The target was a phage tail assembly chaperone from Enterobacterales, possibly a single domain of it.

Target sequence (residues cited without a prefix): MAKFTLNPNPIFKADVKIRVAGKSEPEVVTFTFKHLPMSKLDELKNEPVNKFFTQIIADWAIEEPYNEDNLKLLFDNYPSAAVAITTTYYNELLGNREKN

Starting antibody Fv (heavy chain H: and light chain L:, each numbered sequentially): VH: EVQLLESGGGLVQPGGSLRLSCAASGFTSIIILLSWVRQAPGKGLEWVSTILWDIGLTYDAESVKGRFTISRDNSKNTLYLQMNSLRAEDTAVYYCAKGPIIDDDDDDDDVDLPWGQGTLVTVSS VL: QSALTQPRSVSGSPGQSVTISCTGTRSNIGGYDGVSWYQQHPGKAPKVIIYDVSKRLSGVPDRFSGSKSGNTASLTISGLQAEDEADYYCSASTDLVTLFGGGTKVTVL

Co-folded model of the target and the binder:
Amino acid sequence: MAKFTLNPNPIFKADVKIRVAGKSEPEVVTFTFKHLPMSKLDELKNEPVNKFFTQIIADWAIEEPYNEDNLKLLFDNYPSAAVAITTTYYNELLGNREKN
Amino acid sequence: EVQLLESGGGLVQPGGSLRLSCAASGFTSIIILLSWVRQAPGKGLEWVSTILWDIGLTYDAESVKGRFTISRDNSKNTLYLQMNSLRAEDTAVYYCAKGPIIDDDDDDDDVDLPWGQGTLVTVSS
Amino acid sequence: QSALTQPRSVSGSPGQSVTISCTGTRSNIGGYDGVSWYQQHPGKAPKVIIYDVSKRLSGVPDRFSGSKSGNTASLTISGLQAEDEADYYCSASTDLVTLFGGGTKVTVL
């Protein structure tokens, strides 16, 4: 087993809870994220929002292929998805989980 | 704690522009959701626009989309509302407010959801 | 044209309970827990008293409680006091889109 190193795994998976209008429970969608350094994330906060998502997302478990057009469609059809993805990414990256 | 203070209101003619500011301080969370909410004289509350501070993601109410732009300046800890093509129905007190995060599995004992005191915008000939 | 329906006014005597309803649809109140309640005294800014249906902010008296059933959220003020006379608003949120009720004036007789 590899010891802890200064070079993290370049990717990690996390479940994103996406609210769907009319349903009482969110849909759970697994995303594959890129492990970006905090210095890169700080640079991105003054860039267009679309660049943040394309930099942090490597893939998703949605039937349609992951690409920029389909990401735009996700946000267009599910307005809460962008906040849910952002919140999940930072919570996983920083290890900052509220209970459960 | 988090403090919000609006400024920049005033009298402006129809078709004119105005920029509101909201000075923010005391944030303790990594992810900050801020909104503009307005209240016309004698009327109820109406949501205007929301920003996720961390990445600058924004959403606008249909009534203001294309005319108003929410933004922020990280270096000044200031939220803005740029209002263009103003109409008489935009006359209101404008509040900035901090909202809770929906995807937070929140067992926090010390949630703080402040509103500012408001700034009056009057659109009149 | 509030998206959420509240009664225009409710009243009660000191010590009584009043309940304010906030009715929406399955697409907002029925399907989501982003329901908040706001108190506004005349000439003052609104302040949040309840968020996430039933959670009180620190400093809000226990006599304020929130609940929902189906597409209707409710704010109950038990043990009504003179300072509770104010306008009360509900809202329903999906993080980035917020709907408000038309407001309810609470009068203490």
């Amino acid at each position: 087993m590899a010891k802890f190193t200064l070079n993290p795994n370049p990717i990690f998976k996390a479940d994103v809870k996406i609210r769907v209008a009319g349903k009482s429970e969110p849909e759970v969608v697994t995303f594959t994220f890129k492990h970006l350094p905090m210095s890169k994330l700080d640079e991105l906060k003054n860039e267009p929002v679309n660049k943040f998502f394309t930099q942090i997302i490597a893939d998703w478990a949605i039937e349609e292929p992951y690409n920029e057009d389909n990401l735009k469609l996700l946000f267009d059809n599910y307005p809460s998805a962008a906040v849910a993805i952002t919140t999940t990414y930072y919570n996983e990256l920083l290890g900052n989980r509220e209970k459960n | 704690e988090v403090q919000l203070l609006e400024s920049g209101g005033g009298l402006v003619q129809p078709g004119g522009s105005l920029r509101l500011s909201c000075a923010a301080s005391g944030f303790t969370s990594i992810i900050i959701l801020l909104s503009w909410v307005r209240q016309a004289p004698g009327k109820g509350l109406e949501w205007v626009s929301t920003i996720l501070w961390d990445i600058g993601l924004t959403y606008d109410a249909e009534s203001v989309k294309g005319r108003f732009t929410i933004s922020r300046d990280n270096s000044k800890n200031t939220l803005y509302l740029q209002m263009n093509s103003l109409r008489a129905e935009d006359t209101a007190v404008y509040y900035c407010a901090k909202g809770p995060i929906i995807d937070d599995d929140d067992d926090d004992d010390d949630v703080d959801l402040p509103w500012g005191q408001g700034t009056l915008v009057t659109v009149s000939s | 044209q509030s998206a959420l329906t509240q009664p225009r006014s409710v009243s009660g005597s000191p010590g009584q309970s009043v309940t304010i309803s906030c009715t929406g649809t399955r697409s907002n109140i029925g399907g989501y827990d982003g329901v908040s309640w706001y108190q506004q005294h005349p000439g003052k800014a609104p302040k949040v008293i309840i968020y996430d249906v039933s959670k009180r902010l620190s400093g809000v008296p226990d006599r304020f409680s929130g609940s929902k059933s189906g597409n209707t959220a409710s704010l109950t003020i038990s043990g009504l006091q003179a300072e509770d006379e104010a306008d009360y608003y509900c809202s329903a949120s999906t993080d980035l889109v917020t709907l408000f009720g038309g407001g309810t004036k609470v009068t203490v007789l």

All structures and binding effects described here were computed, and none was measured.

## Trial 1: H:Asp103 and L:Asp95

For the variant changing H:aspartate 103 to serine and L:aspartate 95 to tyrosine, predicted affinity declined. H:Asp103 had only grazed Lys17, and L:Asp95 had no stable partner. The variant could not be placed reliably, so contacts did not explain the loss. The starting design remained the reference, the best design so far.

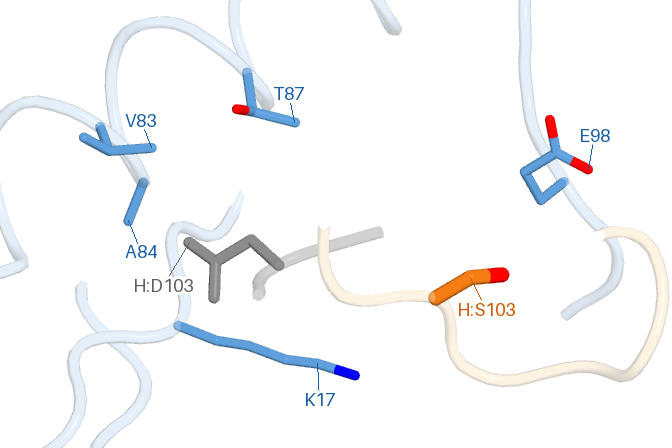
H:aspartate 103 to serine, overlaid on the reference pose near Lys17, Val83 and Thr87, with the old side chain gray, the new one orange and target residues blue. These views use one predicted model apiece and draw its polar contacts as dashes; the text goes by what most predictions agree on, which may be fewer bonds.

## Trial 2: H:Leu57 and L:Leu96

Changing H:leucine 57 to tyrosine and L:leucine 96 to isoleucine was predicted to strengthen binding. In CDR-H2, H:Tyr57 kept the contact with Val49 and also reached Ala82. In CDR-L3, L:Ile96 added Pro79 and Ser80 to Val83. H:Asp54 gained bonds to Lys45 and Tyr90, while H:Tyr59 lost its hydrogen bond to the Pro79 backbone. Broader coverage of this largely nonpolar helical surface probably helped, though neither replacement was tested alone. Both entered the reference.

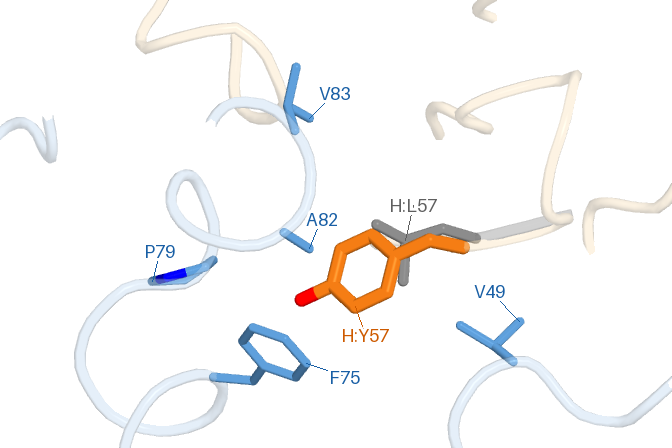
H:leucine 57 to tyrosine, with target Val49, Pro79 and Ala82.

## Trial 3: L:Tyr32 and L:Leu57

With L:tyrosine 32 changed to glycine and L:leucine 57 to proline, the binder was essentially unchanged in modelled binding. Removing the CDR-L1 ring traded packing against Arg19 for glancing contact with Arg19 and Lys23, suggesting that the ring contributed little. Position L:57 engaged the target in neither form. The reference stood.

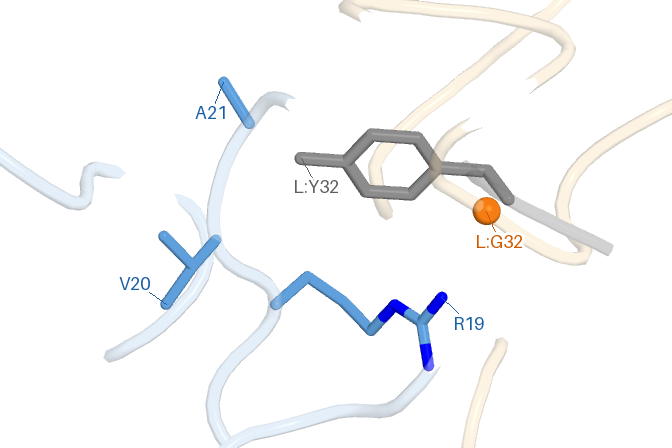
L:tyrosine 32 to glycine, with target Arg19, Val20 and Ala21.

## Trial 4: H:Ser29, H:Asp54, L:Tyr32 and L:Asp33

Changing H:serine 29 to glutamate, H:aspartate 54 to leucine, L:tyrosine 32 to glycine and L:aspartate 33 to tyrosine gave a computed gain in affinity. H:Leu54 still lay against Tyr90, but gave up the aspartate's hydrogen bond to it and salt bridge with Lys45. L:Gly32 bonded to Arg19 through its backbone, while positions H:29 and L:33 had no lasting contacts. Leucine is cheaper to withdraw from water than aspartate, which may have offset the lost bonds, but no single replacement could be credited. All four were carried forward.

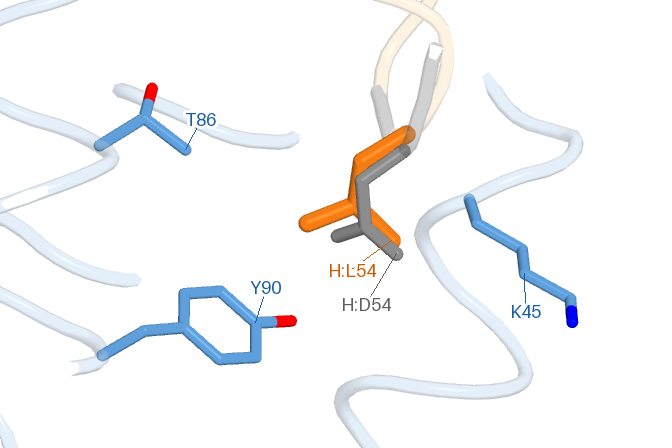
H:aspartate 54 to leucine, with target Lys45, Thr86 and Tyr90.

## Trial 5: L:Ser27 and L:Gly31

For the variant changing L:serine 27 to lysine and L:glycine 31 to aspartate, predicted affinity fell. Both CDR-L1 positions made closer contact, L:Lys27 with Ala21 and L:Asp31 with Lys23 and Ser24. However, the backbone hydrogen bond from L:Gly32 to Arg19 disappeared, perhaps because the loop needed glycine's conformational freedom at L:31.

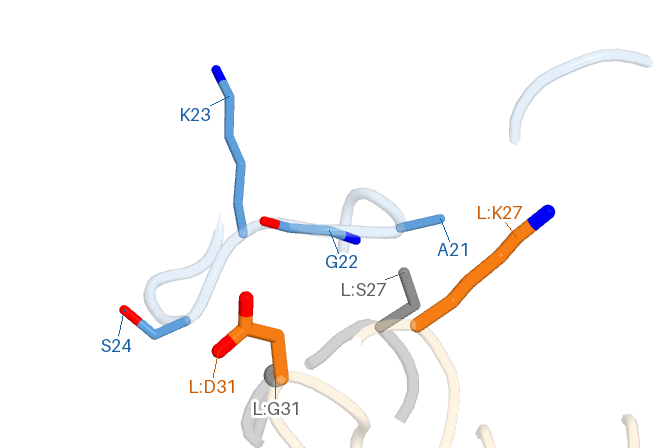
L:glycine 31 to aspartate and L:serine 27 to lysine, with target Ala21 through Ser24.

## Trial 6: H:Tyr57, H:Asp103, L:Arg26 and L:Gly31

Changing H:tyrosine 57 to aspartate, H:aspartate 103 to proline, L:arginine 26 to glutamate and L:glycine 31 to glutamate was predicted to weaken binding greatly. No dependable pose emerged. H:Tyr57 had covered Val49 and Ala82 and bonded to the Pro79 backbone, whereas the other three had only brushed the target. A carboxylate on that nonpolar patch was a plausible, unproven cause.

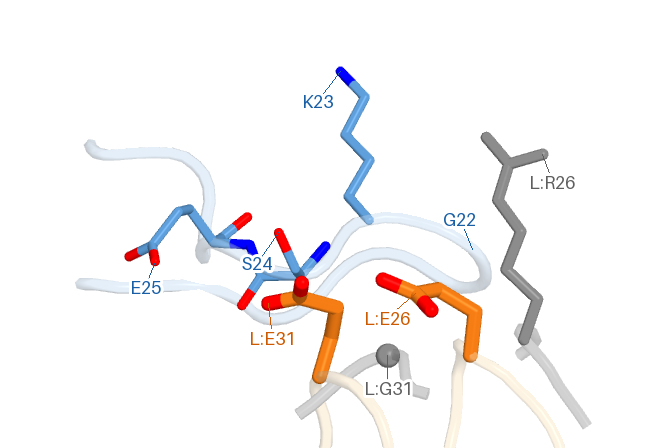
L:glycine 31 and L:arginine 26, each to glutamate, overlaid on the reference pose near target Gly22 through Glu25.

## Trial 7: H:Leu52 and L:Gly32

With H:leucine 52 changed to aspartate and L:glycine 32 to isoleucine, the binder was severely impaired in modelled binding. Its placement became uncertain. H:Leu52 had rested on Val83 and Thr86, where burying a charge would be costly. A branched side chain at L:32 might also have disturbed the backbone bond to Arg19.

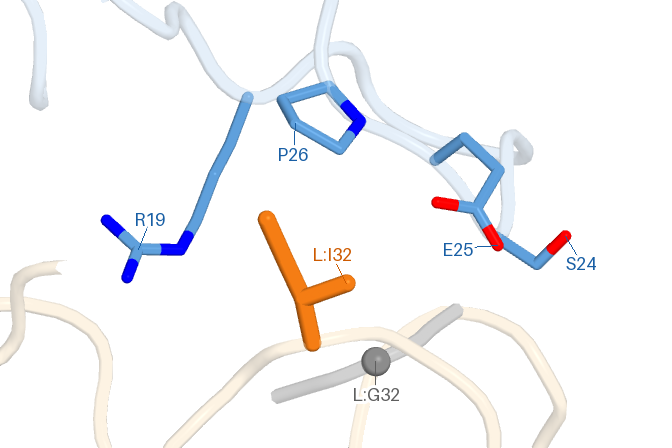
L:glycine 32 to isoleucine, with target Arg19, Ser24 and Pro26.

## Trial 8: H:Leu52 and L:Ser27

Changing H:leucine 52 to isoleucine and L:serine 27 to asparagine gave a computed loss in affinity. H:Ile52 kept Val83 but exchanged Thr86 for Ala82, while L:Asn27 stayed marginal. H:Ile31 lost Thr87, and H:Tyr57 its bond to Pro79, although H:Ile55 gained packing. Shape, as well as hydrophobicity, seemed to matter at H:52.

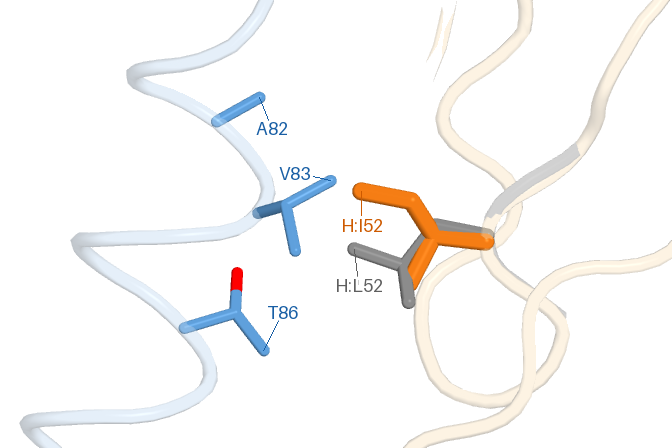
H:leucine 52 to isoleucine, with target Ala82, Val83 and Thr86.

## Trial 9: H:Ile101 and L:Thr94

For the variant changing H:isoleucine 101 to asparagine and L:threonine 94 to arginine, predicted affinity held about steady. CDR-H3 lost a faint contact with Thr87, while L:Arg94 reached Arg19 and Ser80. Bringing two positive side chains together may have cancelled the benefit of added packing. Neither replacement was kept.

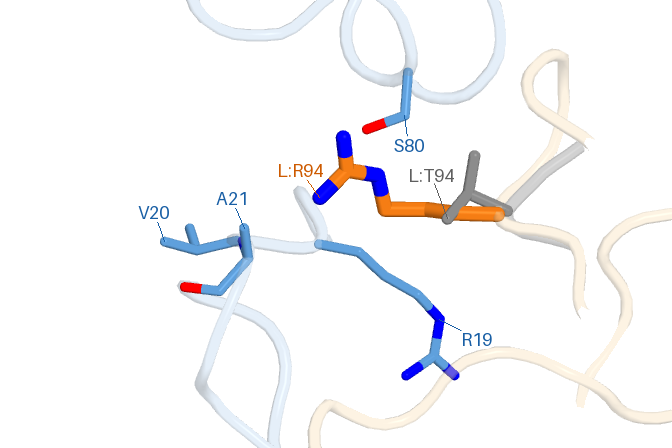
L:threonine 94 to arginine, with target Arg19 and Ser80.

## Trial 10: H:Ile55 and H:Tyr59

Changing H:isoleucine 55 to methionine and H:tyrosine 59 to lysine was predicted to weaken binding. H:Met55 retained Phe52 and Phe53 and added Val49. H:Lys59, however, left Pro79 and merely skimmed Phe75, and H:Tyr57 lost its bond to the Pro79 backbone. The looser hold around that proline probably outweighed methionine's reach.

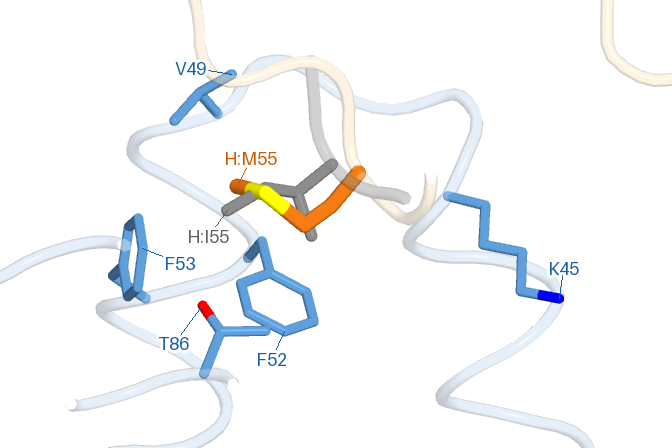
H:isoleucine 55 to methionine, with target Val49, Phe52 and Phe53.

## Trial 11: H:Leu52, L:Gly32, L:Thr94 and L:Asp95

With H:leucine 52 changed to aspartate, L:glycine 32 to isoleucine, L:threonine 94 to aspartate and L:aspartate 95 to asparagine, modelled binding fell far below the reference. No trustworthy pose was found. L:Thr94 had grazed Ser80 and L:Asp95 had lain against Val83, but the first two replacements had already produced a large loss in trial 7, so little could be inferred about the CDR-L3 pair.

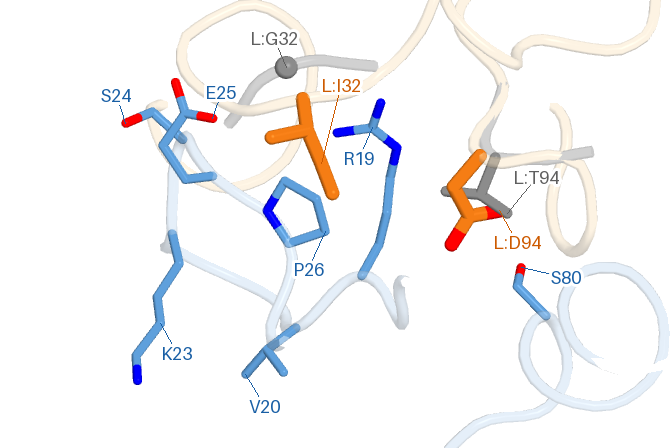
L:glycine 32 to isoleucine and L:threonine 94 to aspartate, overlaid on the reference pose near target Arg19, Lys23 and Ser80.

## Trial 12: L:Val53 and L:Thr94

Changing L:valine 53 to aspartate and L:threonine 94 to aspartate gave a computed gain in affinity. Neither aspartate held a stable contact, so direct interactions did not explain it. Elsewhere, H:Leu33 and H:Ile102 took over from L:Asp95 against Val83, and H:Ile55 regained Thr86. Giving the valine nonpolar neighbours may have been an indirect benefit. Both replacements joined the reference.

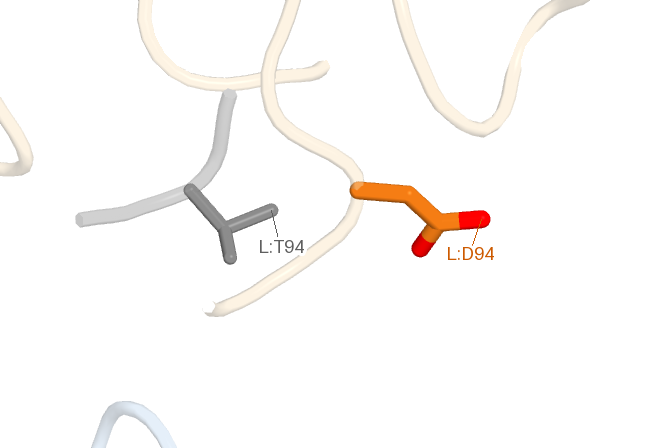
L:threonine 94 to aspartate, with the old binder overlaid on the new pose and no target residue close enough to draw.

## Trial 13: H:Leu54 and H:Asp104

For the variant changing H:leucine 54 to tryptophan and H:aspartate 104 to serine, predicted affinity dropped sharply. H:Trp54 kept Lys45 and Tyr90 and even hydrogen-bonded to the latter, but H:Ser104 forfeited the CDR-H3 salt bridge with Arg19. H:Ile31 and H:Ile55 also left Thr86. The missing charge, crowding by the indole, or both could have been responsible.

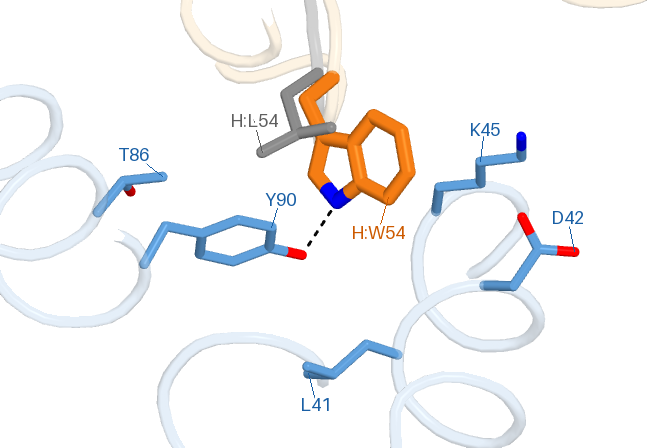
H:leucine 54 to tryptophan, with target Lys45, Thr86 and Tyr90.

## Trial 14: H:Ile31, H:Leu54, H:Gly56 and H:Tyr57

Changing H:isoleucine 31 to glycine, H:leucine 54 to isoleucine, H:glycine 56 to glutamine and H:tyrosine 57 to asparagine was predicted to weaken binding greatly. The complex could not be modelled with confidence. The replacements removed the side chain covering Thr86 and Thr87 and the ring spanning Val49, Pro79 and Ala82, probably stripping away too much central packing at once.

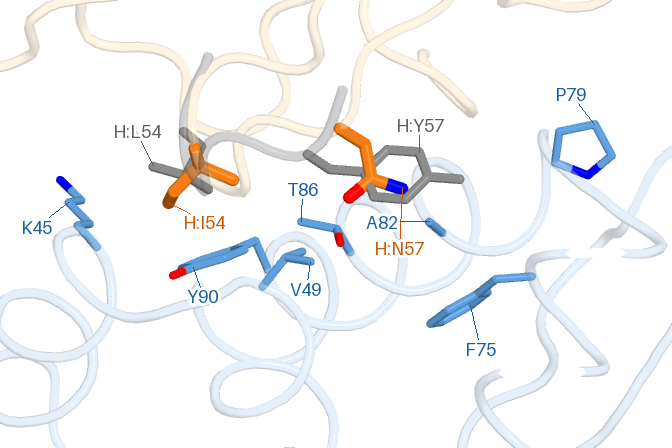
H:tyrosine 57 to asparagine and H:leucine 54 to isoleucine, with target Lys45, Val49, Pro79 and Tyr90.

## Trial 15: H:Ile30 and H:Ile31

With H:isoleucine 30 changed to valine and H:isoleucine 31 to serine, the binder was heavily impaired in modelled binding. In CDR-H1, H:Val30 settled against Tyr90 and Leu94, while H:Ser31 hydrogen-bonded to Thr87 but lost Thr86. H:Tyr57 and H:Arg72 lost their bonds to the target backbone, and H:Asp106 approached the like-charged Glu98. The new polar bond apparently could not make up for isoleucine's bulk.

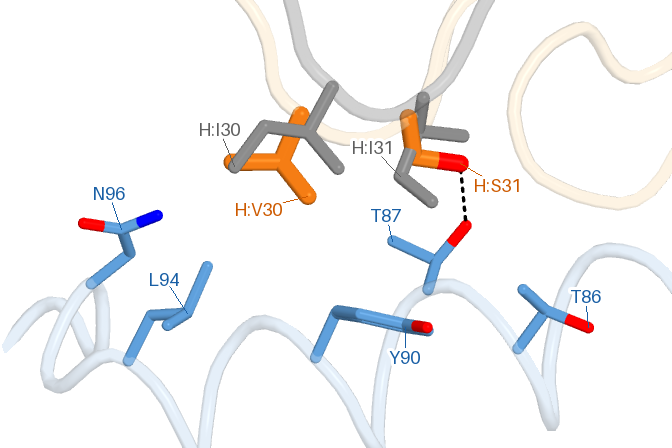
H:isoleucine 31 to serine and H:isoleucine 30 to valine, with target Thr86, Thr87, Tyr90 and Leu94.

## Trial 16: H:Ile30 and L:Arg26

Changing H:isoleucine 30 to phenylalanine and L:arginine 26 to isoleucine gave a computed loss in affinity. H:Phe30 engaged Tyr90 and Leu94 more fully, while L:Ile26 scarcely reached Gly22. The pose shifted, bringing H:Tyr57 against Phe53 and Phe75 but parting H:Ile31 from Thr86 and H:Leu33 from Val83. The new contacts seemed to come at the expense of more valuable ones.

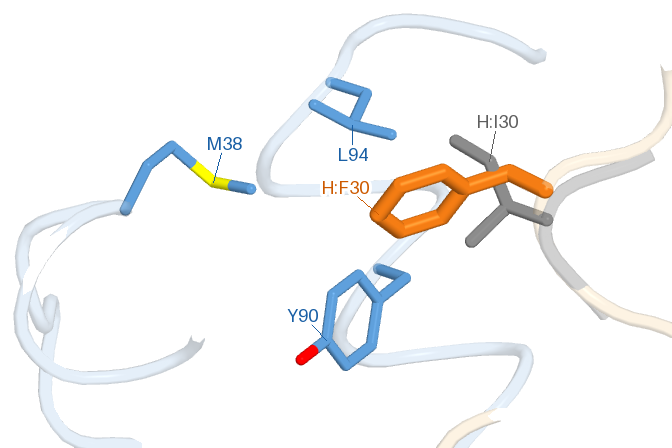
H:isoleucine 30 to phenylalanine, with target Met38, Tyr90 and Leu94.

## Trial 17: H:Tyr59 and L:Gly31

For the variant changing H:tyrosine 59 to leucine and L:glycine 31 to tryptophan, predicted affinity declined. H:Leu59 still met Pro79, and L:Trp31 lay against Lys23 and Ser24. However, H:Asp104 lost its salt bridge with Arg19, and H:Leu33 left Val83. As in trial 5, a side chain at L:31 accompanied a broken bond to Arg19, suggesting that bulk there was disruptive.

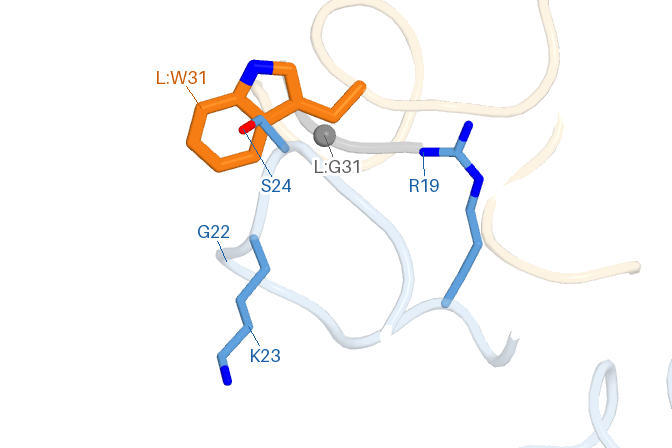
L:glycine 31 to tryptophan, with target Arg19, Lys23 and Ser24.

## What the target favored

The best design came from trial 12, retained the replacements of trials 2 and 4, and was predicted to bind far better than the starting antibody.

Final sequence: VH: EVQLLESGGGLVQPGGSLRLSCAASGFTEIIILLSWVRQAPGKGLEWVSTILWLIGYTYDAESVKGRFTISRDNSKNTLYLQMNSLRAEDTAVYYCAKGPIIDDDDDDDDVDLPWGQGTLVTVSS VL: QSALTQPRSVSGSPGQSVTISCTGTRSNIGGGYGVSWYQQHPGKAPKVIIYDDSKRLSGVPDRFSGSKSGNTASLTISGLQAEDEADYYCSASDDIVTLFGGGTKVTVL

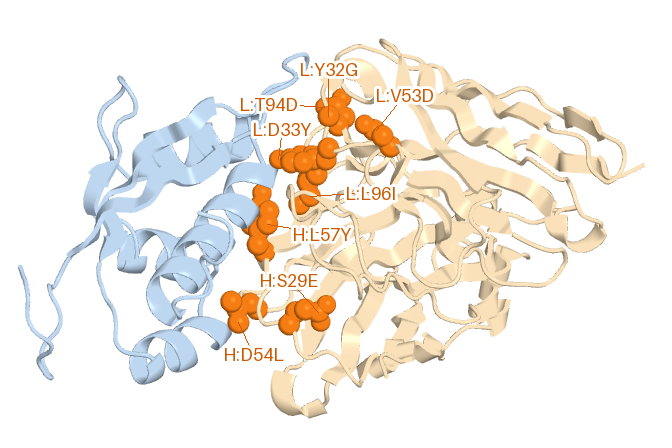
The final complex, with the target pale blue, the binder pale orange and side chains that differ from the start as orange spheres.

The predictions favored closely fitted nonpolar side chains across the target's helices: H:Ile31 on Thr86 and Thr87, H:Leu33, H:Leu52 and H:Ile102 around Val83, H:Leu54 on Lys45 and Tyr90, and H:Ile55 on Phe52 and Phe53. Tyrosines suited H:57 and H:59 beside Pro79, the former combining packing with a backbone hydrogen bond. Polar anchors completed the interface, with H:Asp104 paired to Arg19, H:Arg72 bonded to the Lys45 backbone and L:Asp95 to Ser80. Glycine suited L:31 and L:32, near the loop bearing Arg19.

Because replacements always came in groups, the warnings remained inferences. The predictions disfavored aspartate or isoleucine at H:52, small or polar substitutes at H:31 and H:57, added bulk at H:30, H:54 or L:31, and loss of the charge at H:104. Extra contacts at the rim did not appear to compensate for disturbed packing on the helices or a lost bond to Arg19.